# Shaping a minibinder against a bacterial COQ10 START domain protein

The target is a bacterial Coenzyme Q-binding protein COQ10 START domain-containing protein.

Target sequence: MGTSLKEIWPGASRKSDCMAAKGHSGEWRSTRYCVRQKMPTVDTSIWIEAPLEKVYAIAKESEAYPEYMKDVQSVTPVERDGNRLVADWVGVVPQFLLKVRWRQEEVWDDATTSSKFRQLEGDYDQMDGAWTFREENGGTRFDQTMSYEYNVPTLGPLVKKVIHGIVRKNLENIGDAIKARAEAK

Starting binder sequence: SEEAEKIAETLKHASILLTILKILIKRYKEEGGDIAENKKKIKANKEIKKAIKIYFKNPSDDTLENFQKVQKKNEDLFEFEFRDDDTVDDD

Predicted complex (target, then binder):
């Protein structure tokens, strides 16, 4: 949980309207400042027993993901300009017959072996994230972070918890799939 | 229409929540751990499930408000972790 004060909540000058950045551990509840509610964020990390160059190349080929990732039904290129790709994505959670559709812009930086991605339009209210790949202990550390909003106003907090769990599982599955492919002979 | 699409989307998410609540109640009944805590979780998740069913059958401001009250009362005992081996008994 970050402690960033990215934005002051409008009209939240009353003491009772301020909320702590830490959960219910208590110390933040006594402050008189307001912390803007952060977008839900999922971070995952996985170590892959394969050279950085190999892992990065596999990860860059997002068009191939449907071939070996069960949660990615399709990735259809719309526009490509160097290391920038715009594609239409369809993700699936088969257990709930759930499809999530979005147009994604991803920009790869070969010098830092990283990428940033965001939804241009789609089923999320907002979505962006980053991938980083670095050499570690003779293999590759693959880190993912994704921030998003996906609100169903009528069903509020429970849906938010469900979507958070689904996104985390999706990112873990992507990491596992890239690991398996990179480690295959 | 746009209104019909919004209603359908809401009911789809309600259906997902109902499925998850069935999964969670089953976990608390069948898996080990603290018996008293599990009884609290079962009760809380059954209350949420009942409120969602009422809303699903008759979507209205009143049934939504009821669900929101039940959700606020019980949400801390709603703890979802997605597992590959989850099953739901339709009976």
């Amino acid at each position: 949980m970050g402690t960033s004060l990215k934005e002051i909540w409008p009209g939240a000058s009353r003491k009772s309207d301020c909320m702590a950045a830490k959960g219910h551990s208590g110390e933040w509840r006594s402050t008189r400042y307001c912390v803007r509610q952060k977008m839900p964020t999922v971070d995952t990390s996985i170590w892959i027993e394969a050279p950085l160059e190999k892992v990065y190349a596999i990860a860059k080929e997002s068009e191939a993901y449907p071939e070996y990732m069960k949660d990615v039904q399709s990735v259809t290129p719309v526009e490509r300009d160097g290391n920038r790709l715009v594609a239409d994505w369809v993700g699936v959670v088969p257990q709930f017959l759930l499809k999530v559709r979005w147009r994604q812009e991803e920009v790869w930086d070969d010098a830092t072996t990283s990428s940033k991605f965001r939804q241009l339009e789609g089923d999320y209210d907002q979505m962006d994230g980053a991938w980083t790949f670095r050499e570690e202990n003779g293999g590759t550390r693959f880190d993912q972070t994704m921030s998003y909003e996906y609100n169903v106003p009528t069903l509020g907090p429970l849906v938010k918890k469900v979507i958070h769990g689904i996104v985390r599982k999706n990112l873990e599955n992507i990491g596992d799939a890239i690991k398996a492919r990179a480690e295959a002979k | 229409s746009e209104e019909a699409e919004k209603i359908a989307e809401t009911l789809k998410h309600a259906s997902i929540l109902l499925t998850i609540l069935k999964i969670l109640i089953k976990r608390y009944k069948e898996e080990g751990g603290d018996i008293a805590e599990n009884k609290k979780k079962i009760k809380a998740n059954k209350e949420i499930k009942k409120a969602i069913k009422i809303y699903f059958k008759n979507p209205s401001d009143d049934t939504l408000e009821n669900f929101q009250k039940v959700q606020k009362k019980n949400e801390d005992l709603f703890e979802f972790e997605f597992r590959d081996d989850d099953t739901v008994d339709d009976d």

Every structure and every effect on binding described here is a model's prediction, with nothing measured in the laboratory.

## Helix 1 and the tail loop

Round 1 takes the starting binder as the template and tests L17E. On the binder's first helix, L17 rests against the target's L155, L158 and V159. The mutation is predicted to be very harmful, and the template keeps L17. The model finds no reliable placement for the variant, probably because a charged carboxylate is costly to bury among three hydrophobic side chains.

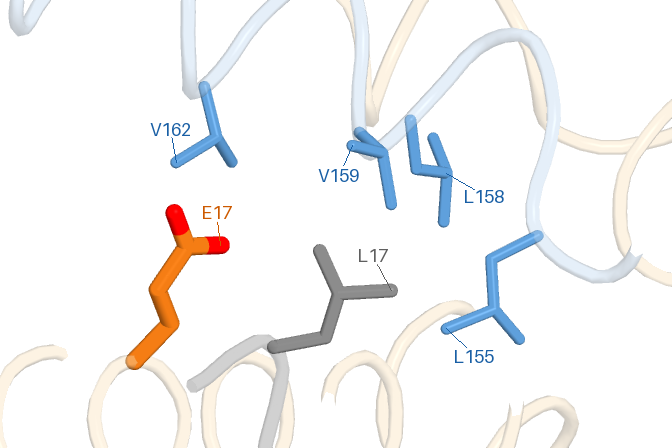
L17E laid onto the template's pose near target L155, L158, V159 and V162, with the old side chain gray, the new one orange and target residues blue. These views use one predicted model apiece and draw its polar contacts as dashes; the discussion ignores those that don't recur across predictions.

Round 2 tests F82L in the binder's tail loop, where F82 touches target V93, Q95, F96 and K169. This is predicted to be helpful, and the variant becomes the template. L82 trades target V93 for I166 and keeps the other partners. Binder R83 and V88 gain backbone hydrogen bonds to target Q95, and binder E75 meets target P157, although binder H13 loses target Y150 and V159. The smaller side chain may let the loop settle closer to the target.

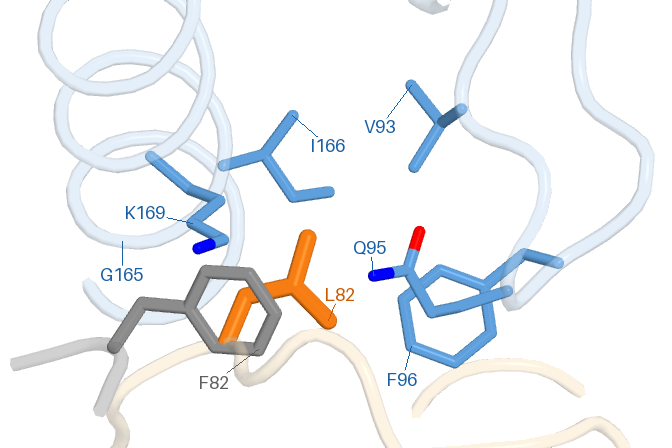
F82L with target V93, Q95, F96, I166 and K169.

Round 3 tries E9L on helix 1, where E9 has no lasting contact with the target. The swap is predicted to be harmless but brings no gain, so it is not kept. Leucine finds no steady partner either, and binder E75 slips away from target P157. Position 9 seems to lie outside the binding surface.

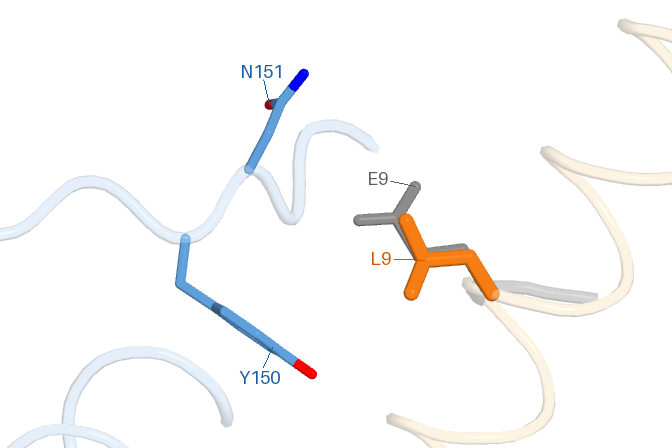
E9L near target Y150 and N151, with the old binder laid onto the new pose.

In round 4, E9V replaces the same unengaged glutamate with a shorter, branched side chain. Predicted binding is essentially unchanged, and E9 stays. Valine also makes no regular contact, which suggests that hydrophobic bulk adds little where no target surface is within easy reach.

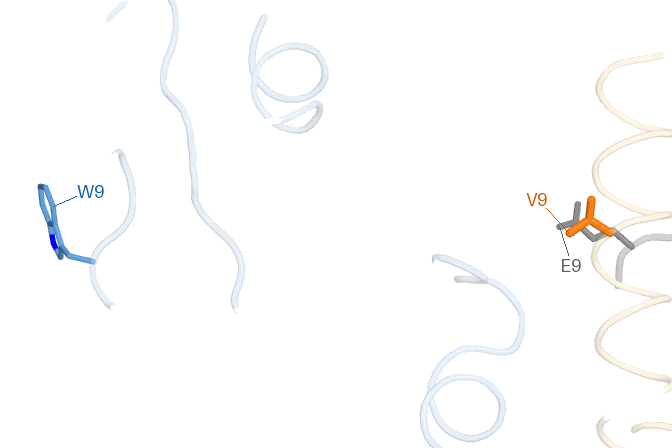
E9V with target W9.

## Helix 3 and the patch around target L155

Round 5 makes E75G on helix 3. E75 leans on target P157, and its backbone forms a hydrogen bond with target K161. Removing the side chain is predicted to be harmless, and the template stays as it is. G75 preserves the hydrogen bond, while target L158 gains binder F67 as a neighbor and loses binder I48. The backbone is probably the useful part of this residue.

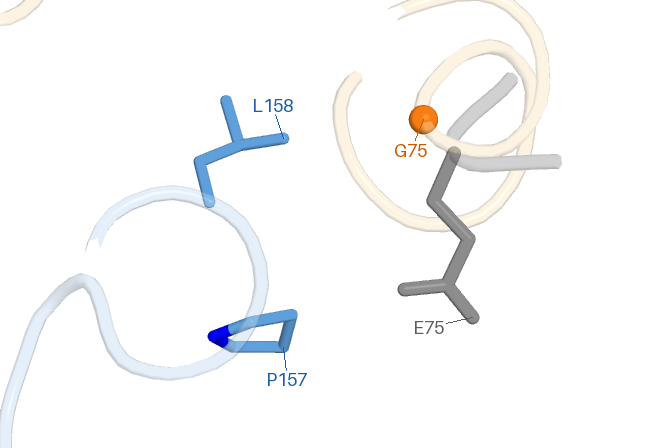
E75G beside target P157 and L158.

Round 6 tests F67I, also on helix 3, where F67 lies against target L155. The prediction is neutral, so the mutation is set aside. Isoleucine still reaches L155, but binder Q71 loses its hydrogen bond to the backbone of target L158, and binder E75 leaves target P157. An aromatic ring appears unnecessary here.

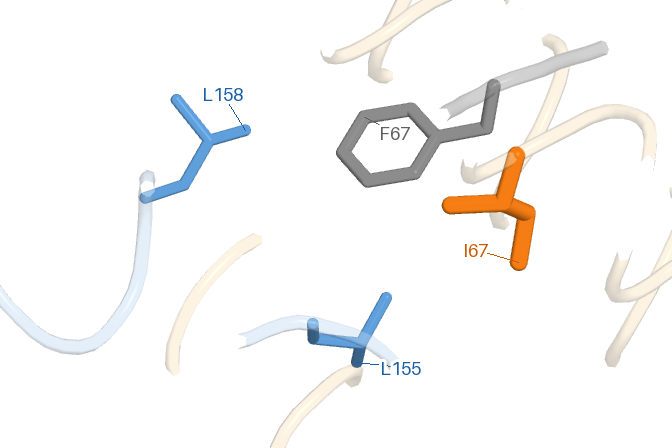
F67I beside target L155 and L158.

Round 7 revisits the contact between F67 and target L155 with F67L. Leucine is predicted to be helpful and joins F82L in the template. L67 keeps the L155 contact, and binder H13 regains its hydrogen bond to target Y150. Meanwhile, binder E75 loses target P157, and binder D84 loses a salt bridge to target K70. Since isoleucine is the same size and brings no gain, side-chain shape likely makes the difference.

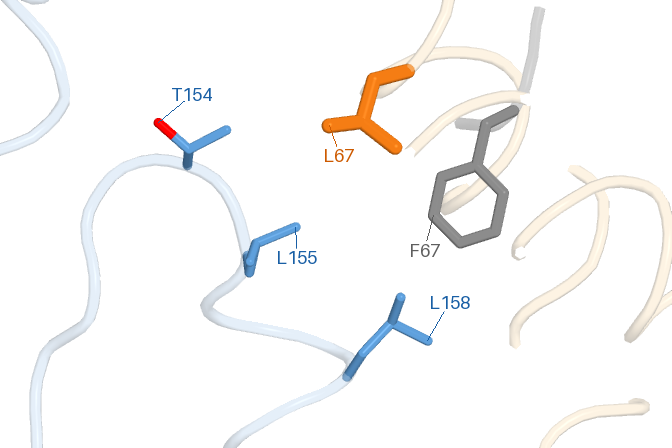
F67L with target T154, L155 and L158.

## Around target L158

Round 8 introduces L17H, replacing the leucine that sits among target L155, L158 and V159. The model predicts a very harmful effect, and L17 remains. No dependable bound arrangement emerges. Histidine is usually uncharged, so this result and L17E together suggest that the patch tolerates polar groups poorly, with or without a charge.

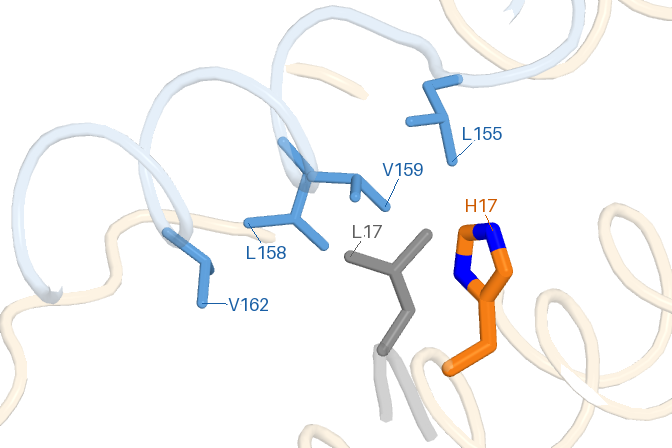
L17H with target L155, L158, V159 and V162.

Round 9 tests Q71L on helix 3. In the current template, Q71 forms a hydrogen bond with the backbone of target T154 and touches target L158. The mutation is predicted to be strongly harmful and is dropped. The model cannot place this binder with confidence. A plausible reason is that the nearby target backbone needs a polar neighbor, and leucine would cover it without offering a hydrogen bond.

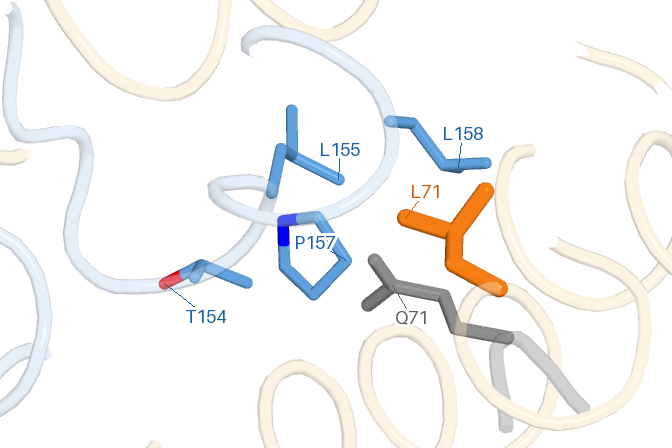
Q71L laid onto the template's pose, with target T154, L155, P157 and L158.

Round 10 makes F78L in the loop after helix 3. F78 spans target L158, K161 and V162, and its backbone forms a hydrogen bond with K161. This change is predicted to be harmful, so F78 stays. Leucine retains the packing against L158 and K161 but loses both V162 and the hydrogen bond. The reach of the ring seems to matter here, whereas the same substitution is favored at position 82.

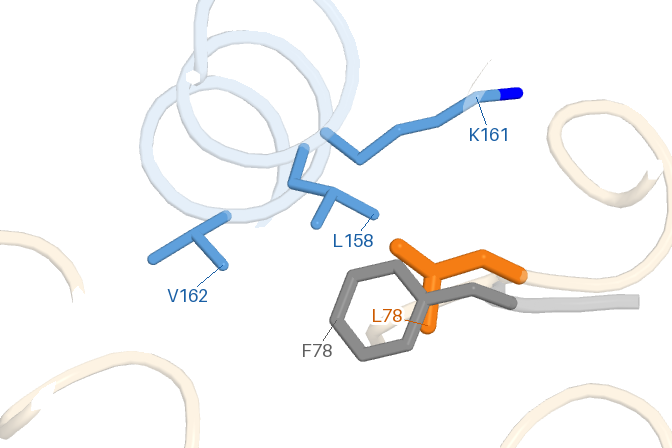
F78L against target L158, K161 and V162.

## The early turns of helix 1

Round 11 tries H13V. H13 forms a hydrogen bond with target Y150 and nestles against both Y150 and V152. Valine is predicted to be very harmful and is not adopted. With no trustworthy model of the complex, its contacts are unknown, but it probably lacks both the reach and the hydrogen-bonding ability that this site needs.

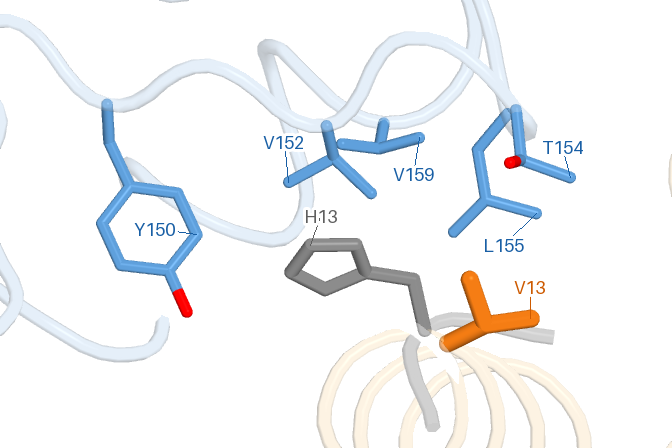
H13V with target Y150, V152, T154, L155 and V159.

Round 12 places E3W near the binder's N-terminus, where E3 has no regular partner on the target. The predicted effect is severely harmful, and the template keeps E3. The variant has no convincing bound position. The contacts do not explain why, so a residue without target partners cannot be assumed safe to change.

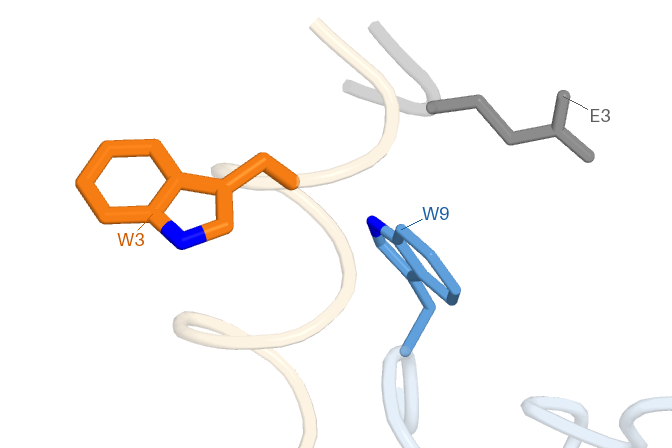
E3W laid onto the template's pose, with target W9.

In round 13, H13A removes the ring that bonds to target Y150 and touches target V152. This is predicted to be very harmful, and H13 is retained. The binder shifts, leaving A13 against target V152, L155 and V159 but out of touch with Y150. Binder K6, I16 and D84 pick up target T154, F96 and K70, respectively, while binder L17, I48 and E75 lose target L155, L158 and K161. Taken with H13V, this suggests that histidine helps hold the whole binder in register.

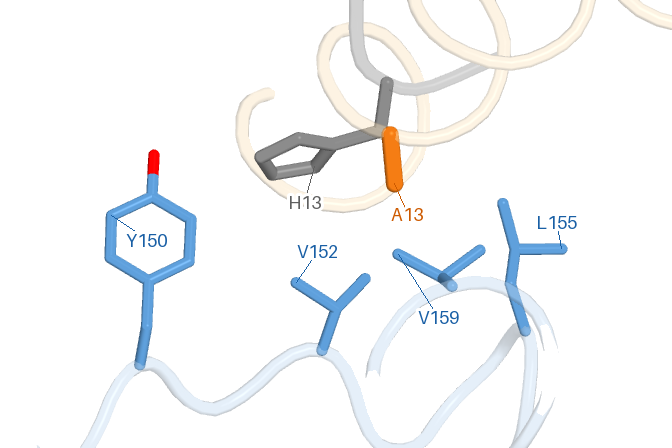
H13A with target Y150, V152, L155 and V159.

## Around target F96 and L155

Round 14 tests V88T in the tail loop, where V88 rests on target Q95 and F96. Although the two side chains are similar in shape, the mutation is predicted to be highly harmful, and V88 stays. Threonine forms a hydrogen bond with the backbone of target Q95 but gives up the packing. The new bond apparently cannot repay the lost nonpolar contact.

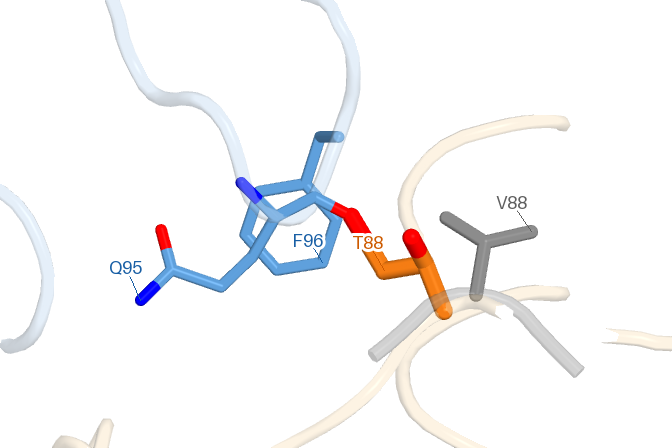
V88T beside target Q95 and F96.

Round 15 tries L67M at the helix 3 position that meets target L155. Methionine is predicted to be harmless, with no advantage, so the template keeps L67. M67 still touches L155. Binder I16 gains target F96, and binder Q71 gains target G156 and a hydrogen bond to the L155 backbone. In exchange, binder L17 loses target L155 and V159, and binder F80 loses target F96. These gains and losses may roughly cancel.

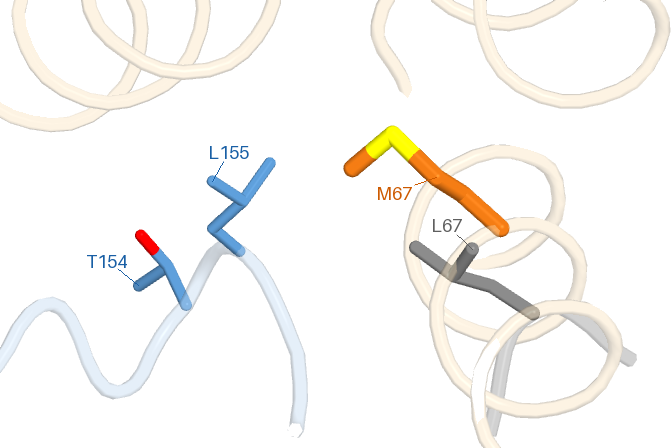
L67M with target T154 and L155.

Round 16 makes I20A on helix 1, where I20 contacts target F96 and V162. The mutation is predicted to be very helpful and enters the template. Alanine keeps both partners, and binder I16, one turn away, now reaches them too. Binder L17 loses target L155, and binder R83 loses its backbone hydrogen bond to target Q95. Isoleucine may have acted as a wedge, so that trimming it lets the helix sit closer.

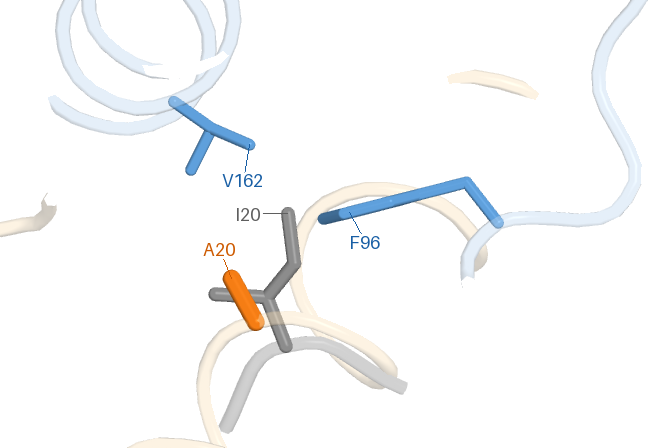
I20A with target F96 and V162.

Round 17 tests Q71D, with Q71 now lying against target L155 and L158. The change is predicted to be harmless but no improvement, and it is not carried forward. Aspartate keeps those partners, adds target G156 and forms hydrogen bonds with the backbone of target L158 and V159. Binder E75 meets target P157, and binder E79 forms a salt bridge with target K161, which loses its packing against binder F78. Aspartate suits the free backbone NH groups at the start of a helix, but the cost of burying its charge may offset the added bonds.

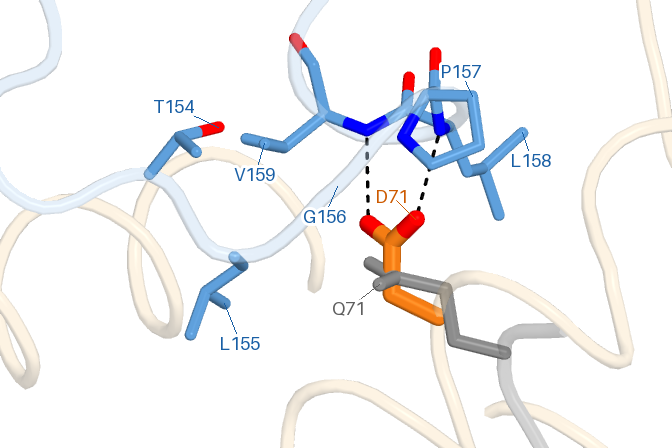
Q71D with target T154, L155, G156, P157, L158 and V159.

## The interface as a whole

The best design carries I20A, F67L and F82L. Its interface is modelled with confidence, and it is predicted to bind far better than the starting binder.

Final binder sequence: SEEAEKIAETLKHASILLTALKILIKRYKEEGGDIAENKKKIKANKEIKKAIKIYFKNPSDDTLENLQKVQKKNEDLFEFELRDDDTVDDD

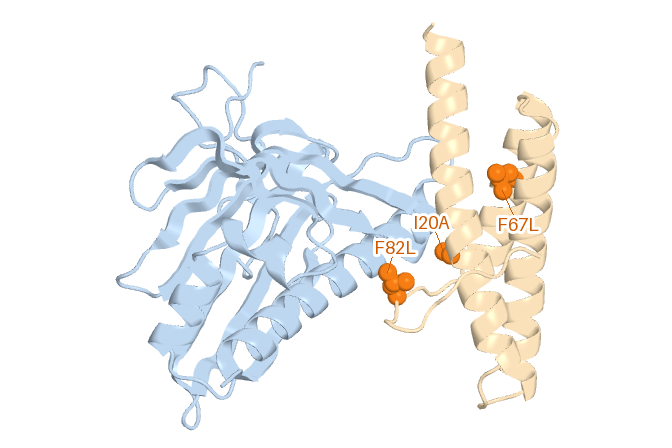
The final complex, with the target pale blue, the binder pale orange and the side chains that differ from the start as orange spheres.

The predictions favor a binder that covers two neighboring hydrophobic areas of the target, one around L155, L158 and V159 and the other around F96 and V162, with side chains of well-matched size. On the first, they favor leucine at binder position 17 and leucine or methionine at 67. On the second, they favor a small alanine at 20, surrounded by binder I16, T19 and I23. In the binder's tail, they prefer phenylalanine at 78 and leucine at 82. Valine is preferred to threonine at 88, although it has no steady contact in the final model.

Polar residues appear to position this packing. The predictions favor histidine at binder position 13, facing target Y150, and glutamine or aspartate at 71, beside the target backbone. In the final model, the backbones of binder E75 and F78 also hold target K161, and binder D84 pairs with target K169.

The predictions argue against polar replacements at binder positions 17 and 88, nonpolar ones at 13 and 71, shrinking F78 to leucine, and tryptophan at 3. The changes tried at positions 9 and 75 are tolerated but offer no predicted gain.